# Mutations in an antibody Fv against a Coprothermobacter DNA-binding protein

Target, a DNA-binding protein from Coprothermobacter: MVDKEKVDRYVRLLDLYGKLLGKTEYEVAQAYLYYGLSVIEIASQRGTSRQAVAKQLDSAVRKLEQIEENVGFLRFVDCIVDELPEPEKQRVMRILEEN

Starting Fv, with VH and VL each numbered sequentially: VH: QVQLQQSGADLVRPGASVKLSCTASGFSIDDFDTHWVKQRPEQGLEWIGRINAEFDYRKYAPKFQDKATLTADTSSNTAYLQLSSLTSEDTAVYYCGRPLNWDSWGQGTTLTVSS VL: DIVMTQSQKLMSTSVGDRVSITCKASQIKGGSIAWYQQKPGQSPKPLIYLTSNRLTGVPDRFTGSGSGTDFTLTINNVQSDDLADYFCLQPRGSKATFGAGTKLELK

Modelled complex:
């Protein structure tokens, strides 16, 4: 099950890598992480079981973490970009969000 | 049924602080984030922030970072929005809610800031 | 921050018509959006999430669509009960942003 203590991290990872997920995983991850729906509510809205939703969420966050382990864009943003002056920081953040 | 009940209308003076309440029934505020939204007359909705009561986690929109403080009390199943250093720009209706649940939004609290 | 723009502030229509309300995100990676309906004196009520998914109890004459930065709420066969303000929302928790709204009224 998705670790609630890491939700903010998973939102940031979904921002960066969400389109690399499968369609169903991406939709379920958005419903949970962006829209704040519970597993029960997602299952009801999709006409599926809670177990299927939980499995999709676990798969989504695992894939997001694997991508970050290999690519490191979130770590790069946190370690390098935060030391930039505000104008440059905002420009870089806009480019990352657009991409 | 699932319901969010908000505190009643309030009239306060500029410079004061106010604490608005939002009590859940039919679900626990530990299980869902509570979101807060501001709506001024003839204007759109502005997202203030959210709080997760279980993990004491909160996020604010940048505009409200220095204006709003979100807290929660799990034992009373109640979330709170505190607004500080009130000005006429804070006169609005304030909603608490879970943004995608039908009938999960509170009825709104009208705050009037007037001398 | 993502800005959500609803360029039509007021739209006039007739019962039975088809109307399209638009919303444009300032950034191409805005993801999905939600649509809300608000009638006078009431709190906002959600209609659609994930751009096109209707919430339970929402009539199928409400259709959401869009991709990239351009999103549309289409109301087919408009009913008098559909006269309300409509808001789009980019729902990304820490950056949740509403559009300014579109008022739908009868001619």
């Amino acid at each position: 099950m998705v670790d609630k203590e890491k939700v903010d991290r998973y939102v940031r990872l979904l921002d960066l890598y969400g389109k690399l997920l499968g369609k169903t995983e991406y939709e379920v991850a958005q419903a949970y992480l962006y829209y704040g729906l519970s597993v029960i509510e997602i299952a009801s809205q999709r006409g599926t079981s809670r177990q299927a939703v939980a499995k999709q969420l676990d798969s989504a966050v695992r894939k997001l973490e694997q991508i970050e382990e290999n690519v490191g864009f979130l770590r790069f943003v946190d370690c390098i970009v935060d030391e930039l002056p505000e104008p440059e920081k905002q420009r870089v953040m806009r480019i990352l969000e657009e991409n | 049924q699932v319901q969010l009940q908000q505190s009643g209308a309030d009239l306060v003076r500029p410079g004061a602080s106010v604490k608005l309440s939002c009590t859940a029934s039919g679900f626990s505020i530990d299980d869902f984030d509570t979101h807060w939204v501001k709506q001024r007359p003839e204007q759109g909705l502005e997202w203030i922030g959210r709080i997760n009561a279980e993990f004491d986690y909160r996020k604010y929109a940048p505009k409200f970072q220095d204006k709003a403080t979100l807290t929660a009390d799990t034992s009373s199943n109640t979330a709170y929005l505190q607004l500080s250093s009130l000005t006429s720009e804070d006169t609005a209706v304030y909603y608490c809610g879970r943004p995608l649940n039908w009938d999960s939004w509170g009825q709104g609290t009208t705050l009037t800031v007037s001398s | 921050d993502i800005v959500m723009t609803q360029s039509q502030k007021l739209m006039s229509t007739s019962v039975g018509d088809r109307v399209s309300i638009t919303c444009k995100a300032s950034q191409i990676k805005g993801g999905s959006i939600a649509w809300y309906q608000q009638k006078p004196g009431q709190s906002p009520k959600p209609l659609i999430y994930l751009t096109s998914n209707r919430l339970t109890g929402v009539p199928d004459r409400f259709t959401g669509s869009g991709s990239g930065t351009d999103f549309t709420l289409t109301i087919n066969n408009v009913q008098s009960d559909d006269l309300a303000d409509y808001f789009c929302l980019q729902p990304r928790g820490s950056k949740a942003t509403f559009g300014a709204g579109t008022k739908l009224e009868l001619k």

All structures and binding outcomes described here were predicted by computation, and none was measured.

## VL G31N

Computed binding went down with VL G31N, in CDR-L1. The glycine had grazed target Y26 and Q30, whereas the asparagine made no lasting contact. The loop may have needed glycine's small size or flexibility here. The starting design remained the current lead.

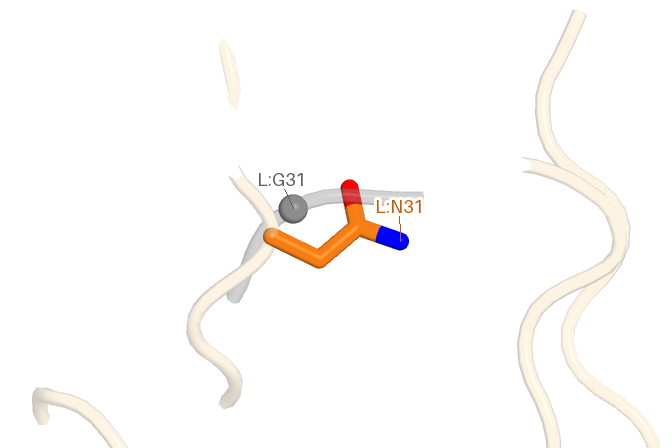
VL G31N, with the old binder overlaid on the new pose (old side chain gray, new orange; target residues are blue in close-ups, but none is near enough here). Only one of the repeated predictions is pictured each time, with dashes for its possible hydrogen bonds; the discussion ignores those that don't recur across predictions.

## VH R98Y/VL K29T

Predicted affinity fell sharply for VH R98Y/VL K29T, and no reliable pose emerged. VH R98 in CDR-H3 had formed a salt bridge with target E41, while VL K29 in CDR-L1 had only brushed target E98 and N99. Loss of the charge pair was a plausible cause, although the two mutations were not separated.

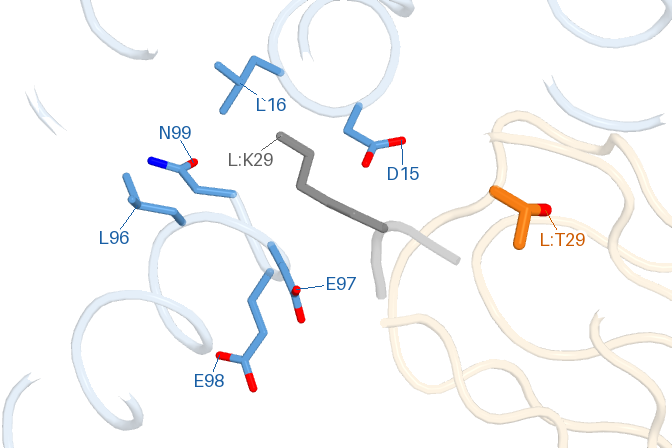
VL K29T, overlaid on the earlier pose, with target D15, L16 and L96 to N99.

## VL S94G

VL S94G, in CDR-L3, was computed to be strongly favorable. The serine had no stable target contact, and the glycine lay lightly against target V11, L33 and Y34. Neighboring VL G93 gained a backbone hydrogen bond to target D15, while VL R92 stopped packing on target Y34. Glycine probably let the loop settle into a better-fitting conformation. This mutant became the current lead.

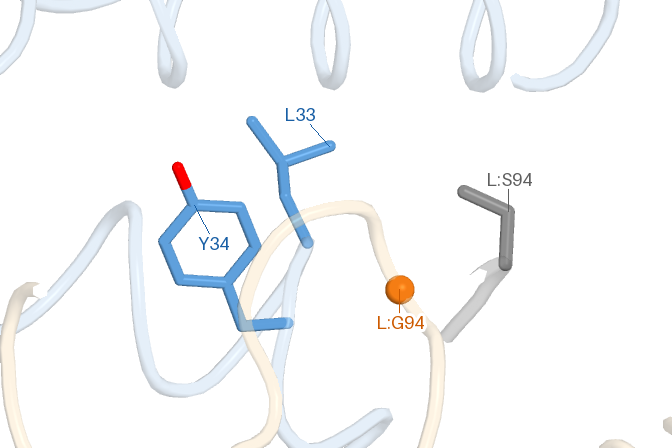
VL S94G beside target L33 and Y34, with the old binder overlaid on the new pose.

## VL P91L/G94I

The CDR-L3 pair VL P91L/G94I was expected to hurt binding severely. The proline had packed against target Y34 and Y35, but leucine retained only Y35, and isoleucine lost the glycine's light contacts. VL S32 and I33 also lost their hydrogen bonds to target Y35. Added bulk at either position may have displaced the loops around this tyrosine.

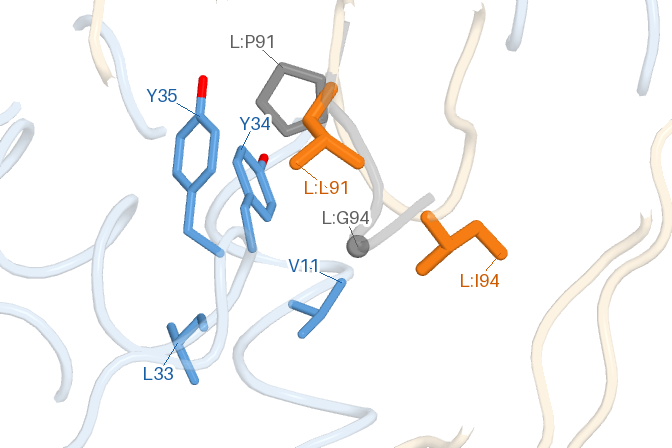
VL P91L/G94I with target V11, L33, Y34 and Y35.

## VH F32H/VL P91A

Predicted affinity fell with VH F32H/VL P91A. In CDR-H1, histidine traded phenylalanine's packing on target S38 for a hydrogen bond to target E41. The CDR-L3 alanine still touched target Y34 and Y35, but VL I33 and L50 lost backbone hydrogen bonds to Y35, and VL Y49 left target L37. New hydrogen bonds from VH R50 to the target backbone at L33 and Y34 apparently did not compensate.

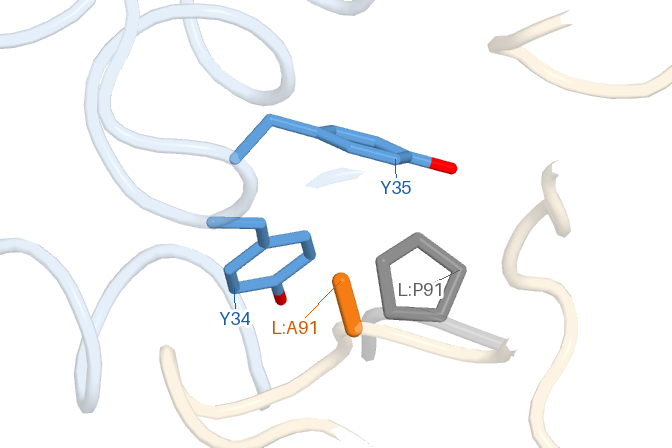
VL P91A with target Y34 and Y35.

## VL S32R

VL S32R, in CDR-L1, was computed to be unfavorable. Serine had hydrogen-bonded to target Q30 and Y35, and arginine gave up these bonds for a salt bridge with target E27. The short hydroxyl side chain seemed to suit this site better than a long, charged one.

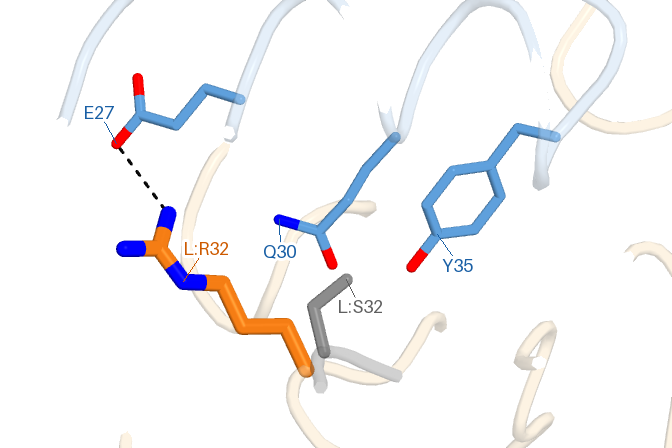
VL S32R with target E27, Q30 and Y35.

## VL L55I/R92Q

Computed binding was essentially unchanged by VL L55I/R92Q. In CDR-L2, isoleucine loosened leucine's contact with target Q45. In CDR-L3, glutamine packed on target Y34, replacing arginine's packing and hydrogen bond with target D15. Neither original side chain appeared indispensable, and the current lead was kept.

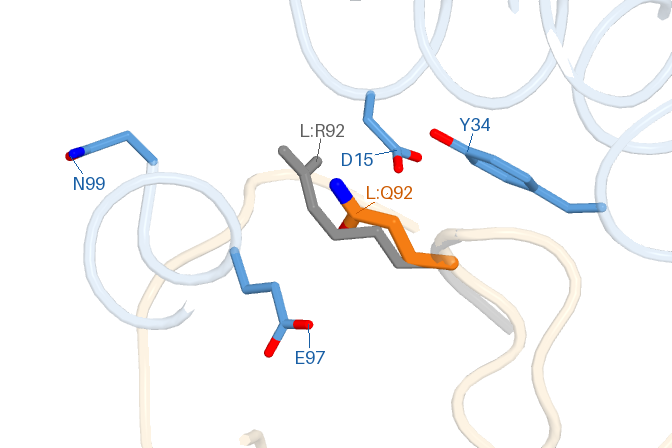
VL R92Q with target D15, Y34, E97 and N99.

## VH E54A

VH E54A, in CDR-H2, left predicted affinity about level. Neither residue held a target contact, consistent with a peripheral position. A salt bridge appeared between VH K59 and target D8 without evident benefit, and the mutation was not retained.

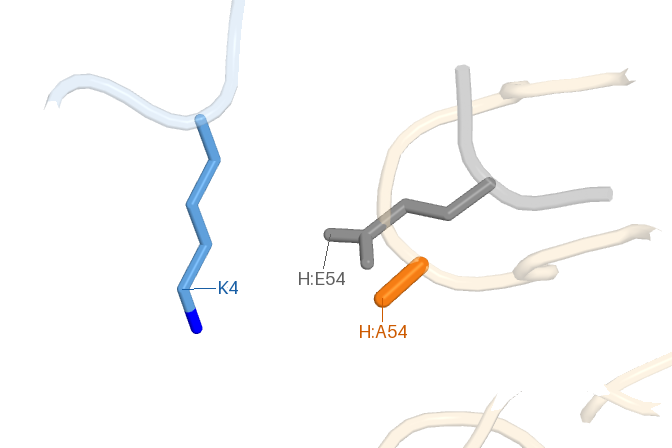
VH E54A near target K4.

## VL S32T

VL S32T was computed to be neutral. Threonine preserved the hydroxyl group and the hydrogen bonds to target Q30 and Y35, while the residue's backbone bond moved from Q30 to Y35. The site evidently had room for an extra methyl group, but the current lead kept serine.

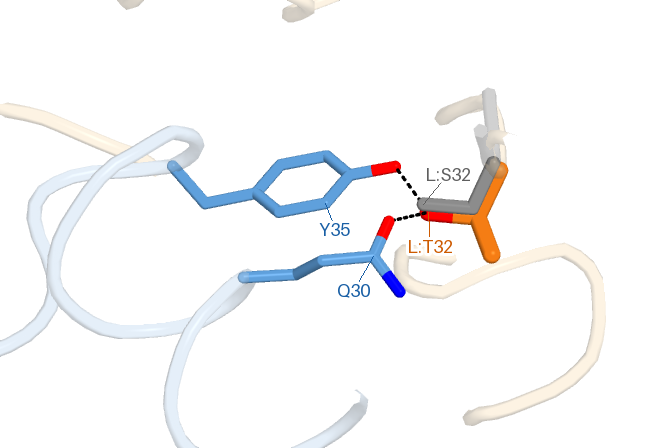
VL S32T with target Q30 and Y35.

## VH F32H/VL S32T

Combining VH F32H/VL S32T was expected neither to help nor to hurt. Threonine again bonded to target Q30 and Y35. Histidine only skimmed target S38, where phenylalanine had packed on both S38 and E41, suggesting that this packing contributed little.

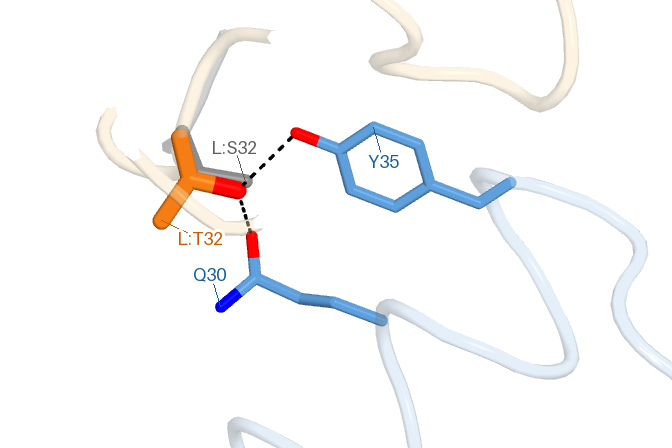
VL S32T, from the double mutant, with target Q30 and Y35.

## VH F32L

Predicted affinity held steady with VH F32L. Leucine kept the packing on target S38 and lost that on E41, while VL K29 gained contact with target E98. An aromatic ring thus appeared unnecessary at this CDR-H1 position.

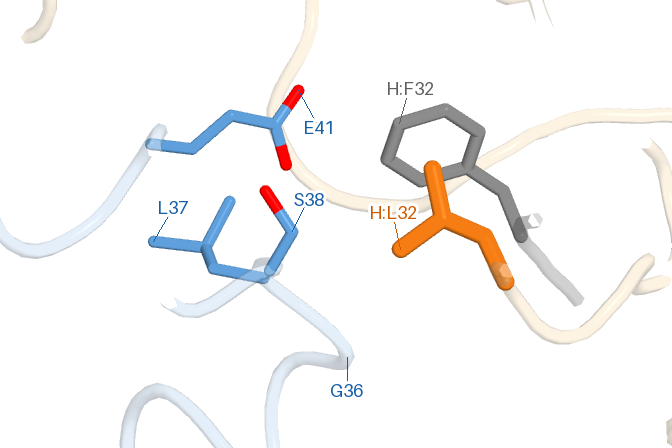
VH F32L with target G36, L37, S38 and E41.

## VL S32R/R92K

Computed binding went down steeply with VL S32R/R92K. The new arginine again paired with target E27 at the expense of hydrogen bonds to Q30 and Y35. Lysine packed on target D15 and Y34 but lacked the hydrogen bond to the D15 backbone, and VL Y49 lost target L37. The drop exceeded that for VL S32R alone, so lysine probably added a cost in this background.

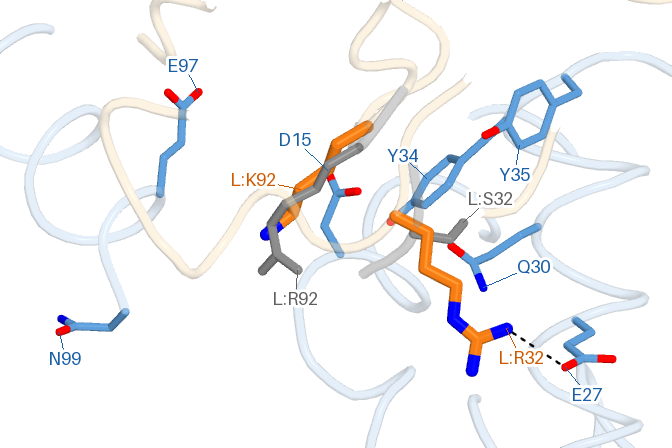
VL S32R/R92K with target residues including D15, E27, Q30, Y34 and Y35.

## VH F32Y

VH F32Y made no appreciable difference to predicted affinity. Tyrosine packed on target S38 and E41 as phenylalanine had, and its hydroxyl found no hydrogen-bond partner on the target. The salt bridge between VH K59 and target D8 reappeared, again without a gain.

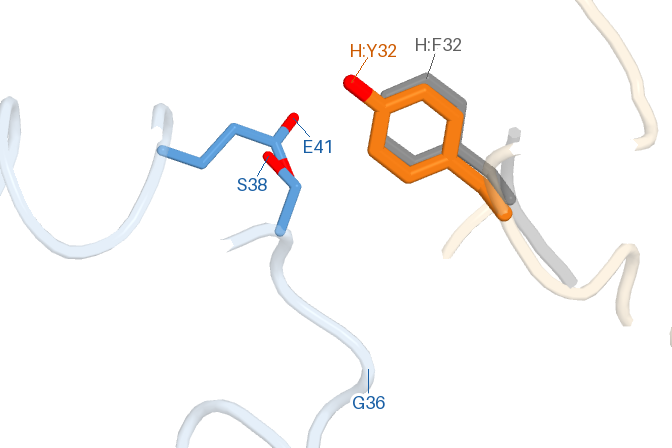
VH F32Y with target G36, S38 and E41.

## VH F32H

On its own, VH F32H was computed to be neutral. Histidine packed on target S38 but not E41, and VH D31 gained a salt bridge with target K4. This result pointed to VL P91A as the likelier liability in the earlier VH F32H/VL P91A mutant. The current lead still carried only VL S94G.

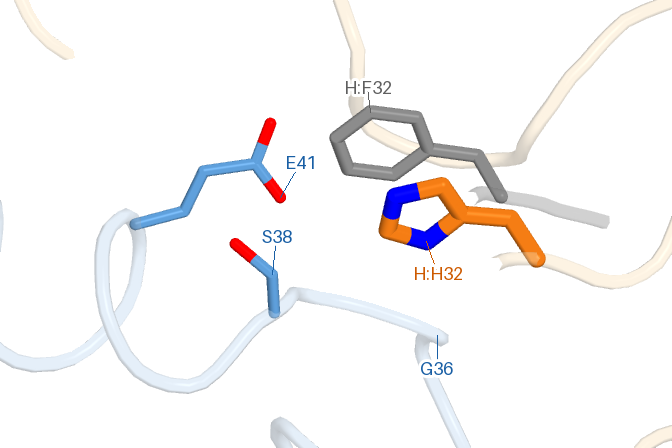
VH F32H with target G36, S38 and E41.

## VL G93L

Predicted affinity fell markedly with VL G93L, in CDR-L3. The glycine's backbone hydrogen bond to target D15 disappeared, as did the bond from VL R92 to the D15 backbone. Leucine made only glancing contact with target V7, L33 and Y34. A bulky side chain probably prevented the loop conformation that reached D15.

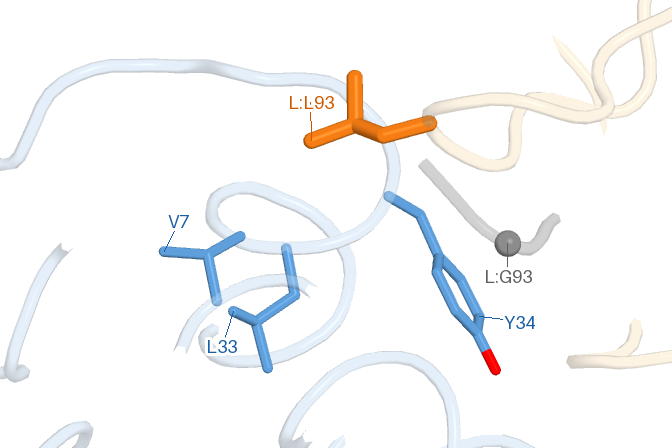
VL G93L with target V7, L33 and Y34, with the old binder overlaid on the new pose.

## VH L100F/VL L55F

VH L100F/VL L55F was computed to be highly unfavorable. The CDR-H3 leucine had packed against target Y35 and L37, whereas phenylalanine reached only Y35. The CDR-L2 phenylalanine made weaker contact with target Q45 than leucine had. The rigid rings may have fitted these spaces poorly, but their separate costs were unknown.

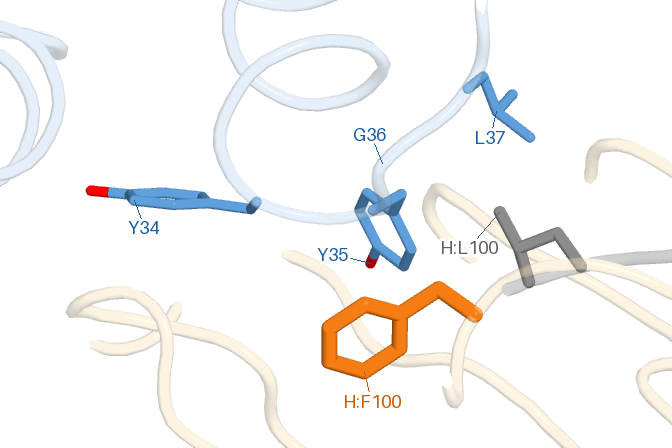
VH L100F with target Y34, Y35, G36 and L37.

## VL K29I/P91A

Computed binding went down for VL K29I/P91A. Isoleucine lost the lysine's packing on target N99. Alanine kept contact with target Y34 and Y35, and VH R50 again bonded to the target backbone. However, VL S32, Y49 and T56 lost contacts with target Y35, L37 and Q45, respectively. The resemblance to the other VL P91A mutant suggested that proline helped position the light chain, though it was never changed alone.

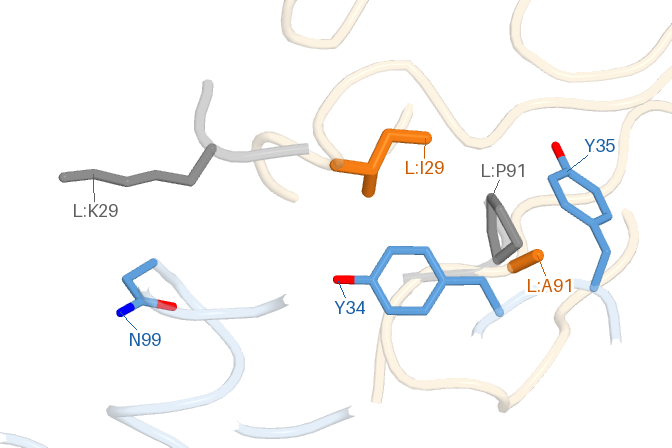
VL K29I/P91A with target Y34, Y35 and N99.

## VL G30D/A96M

Predicted affinity rose with VL G30D/A96M, which became the current lead. The CDR-L1 glycine had only grazed target K19, and the aspartate made no stable contact. In CDR-L3, neither alanine nor methionine engaged the target. Direct contacts therefore did not explain the gain, and it could not be assigned to either mutation.

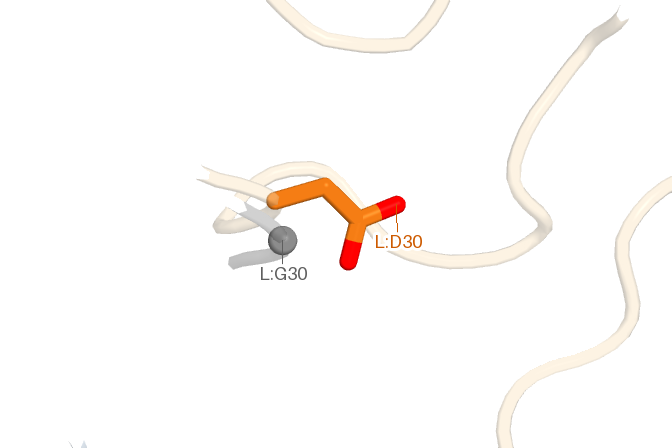
VL G30D, with no target residue near enough to be drawn.

## Final design and target preferences

The best design overall carried VL G30D/S94G/A96M: VH: QVQLQQSGADLVRPGASVKLSCTASGFSIDDFDTHWVKQRPEQGLEWIGRINAEFDYRKYAPKFQDKATLTADTSSNTAYLQLSSLTSEDTAVYYCGRPLNWDSWGQGTTLTVSS VL: DIVMTQSQKLMSTSVGDRVSITCKASQIKDGSIAWYQQKPGQSPKPLIYLTSNRLTGVPDRFTGSGSGTDFTLTINNVQSDDLADYFCLQPRGGKMTFGAGTKLELK

Its predicted affinity was far above that of the starting design, and its interface was modelled with confidence.

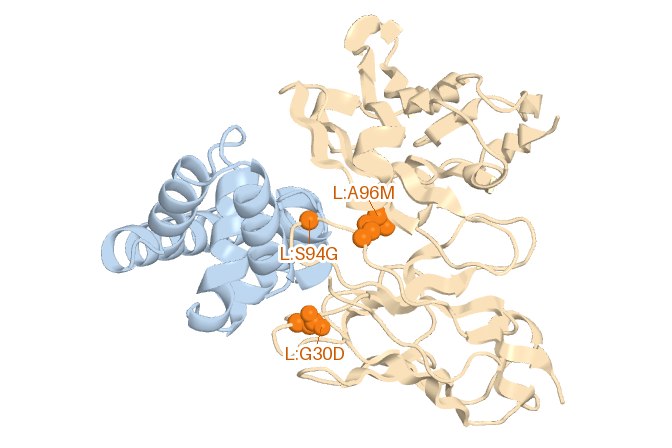
The final complex, with the target pale blue, the binder pale orange and the mutated side chains as orange spheres.

The predictions favored an interface centered on target Y35. VH L100 and VL Y49, L50 and P91 packed around it, while VL S32 and the backbones of VL I33 and L50 supplied hydrogen bonds. Serine or threonine suited VL 32, where the hydroxyl also reached target Q30, and proline appeared preferable at VL 91. CDR-L3 was favored with glycine at VL 93 and 94, which probably let it approach target D15.

Around this core, the favored models placed positive side chains against target acids, pairing VH R98 with E41 and VH R50 with D8. VH F55 packed on target K4 and E5, VH Y57 hydrogen-bonded to target D8, and VL T56 to target Q45. VH 32 tolerated phenylalanine, tyrosine, leucine or histidine, and VH 54 tolerated alanine. VL D30 and M96 were favored as a pair.

The predictions argued against asparagine at VL 31, arginine at VL 32 and leucine at VL 93. On the less certain evidence of double mutants, they also disfavored replacing VH R98 or VL P91, and adding bulk at VL 94, VH 100 or VL 55. New salt bridges alone did not raise predicted affinity, and it fell whenever the hydrogen bonds to target Y35 were depleted.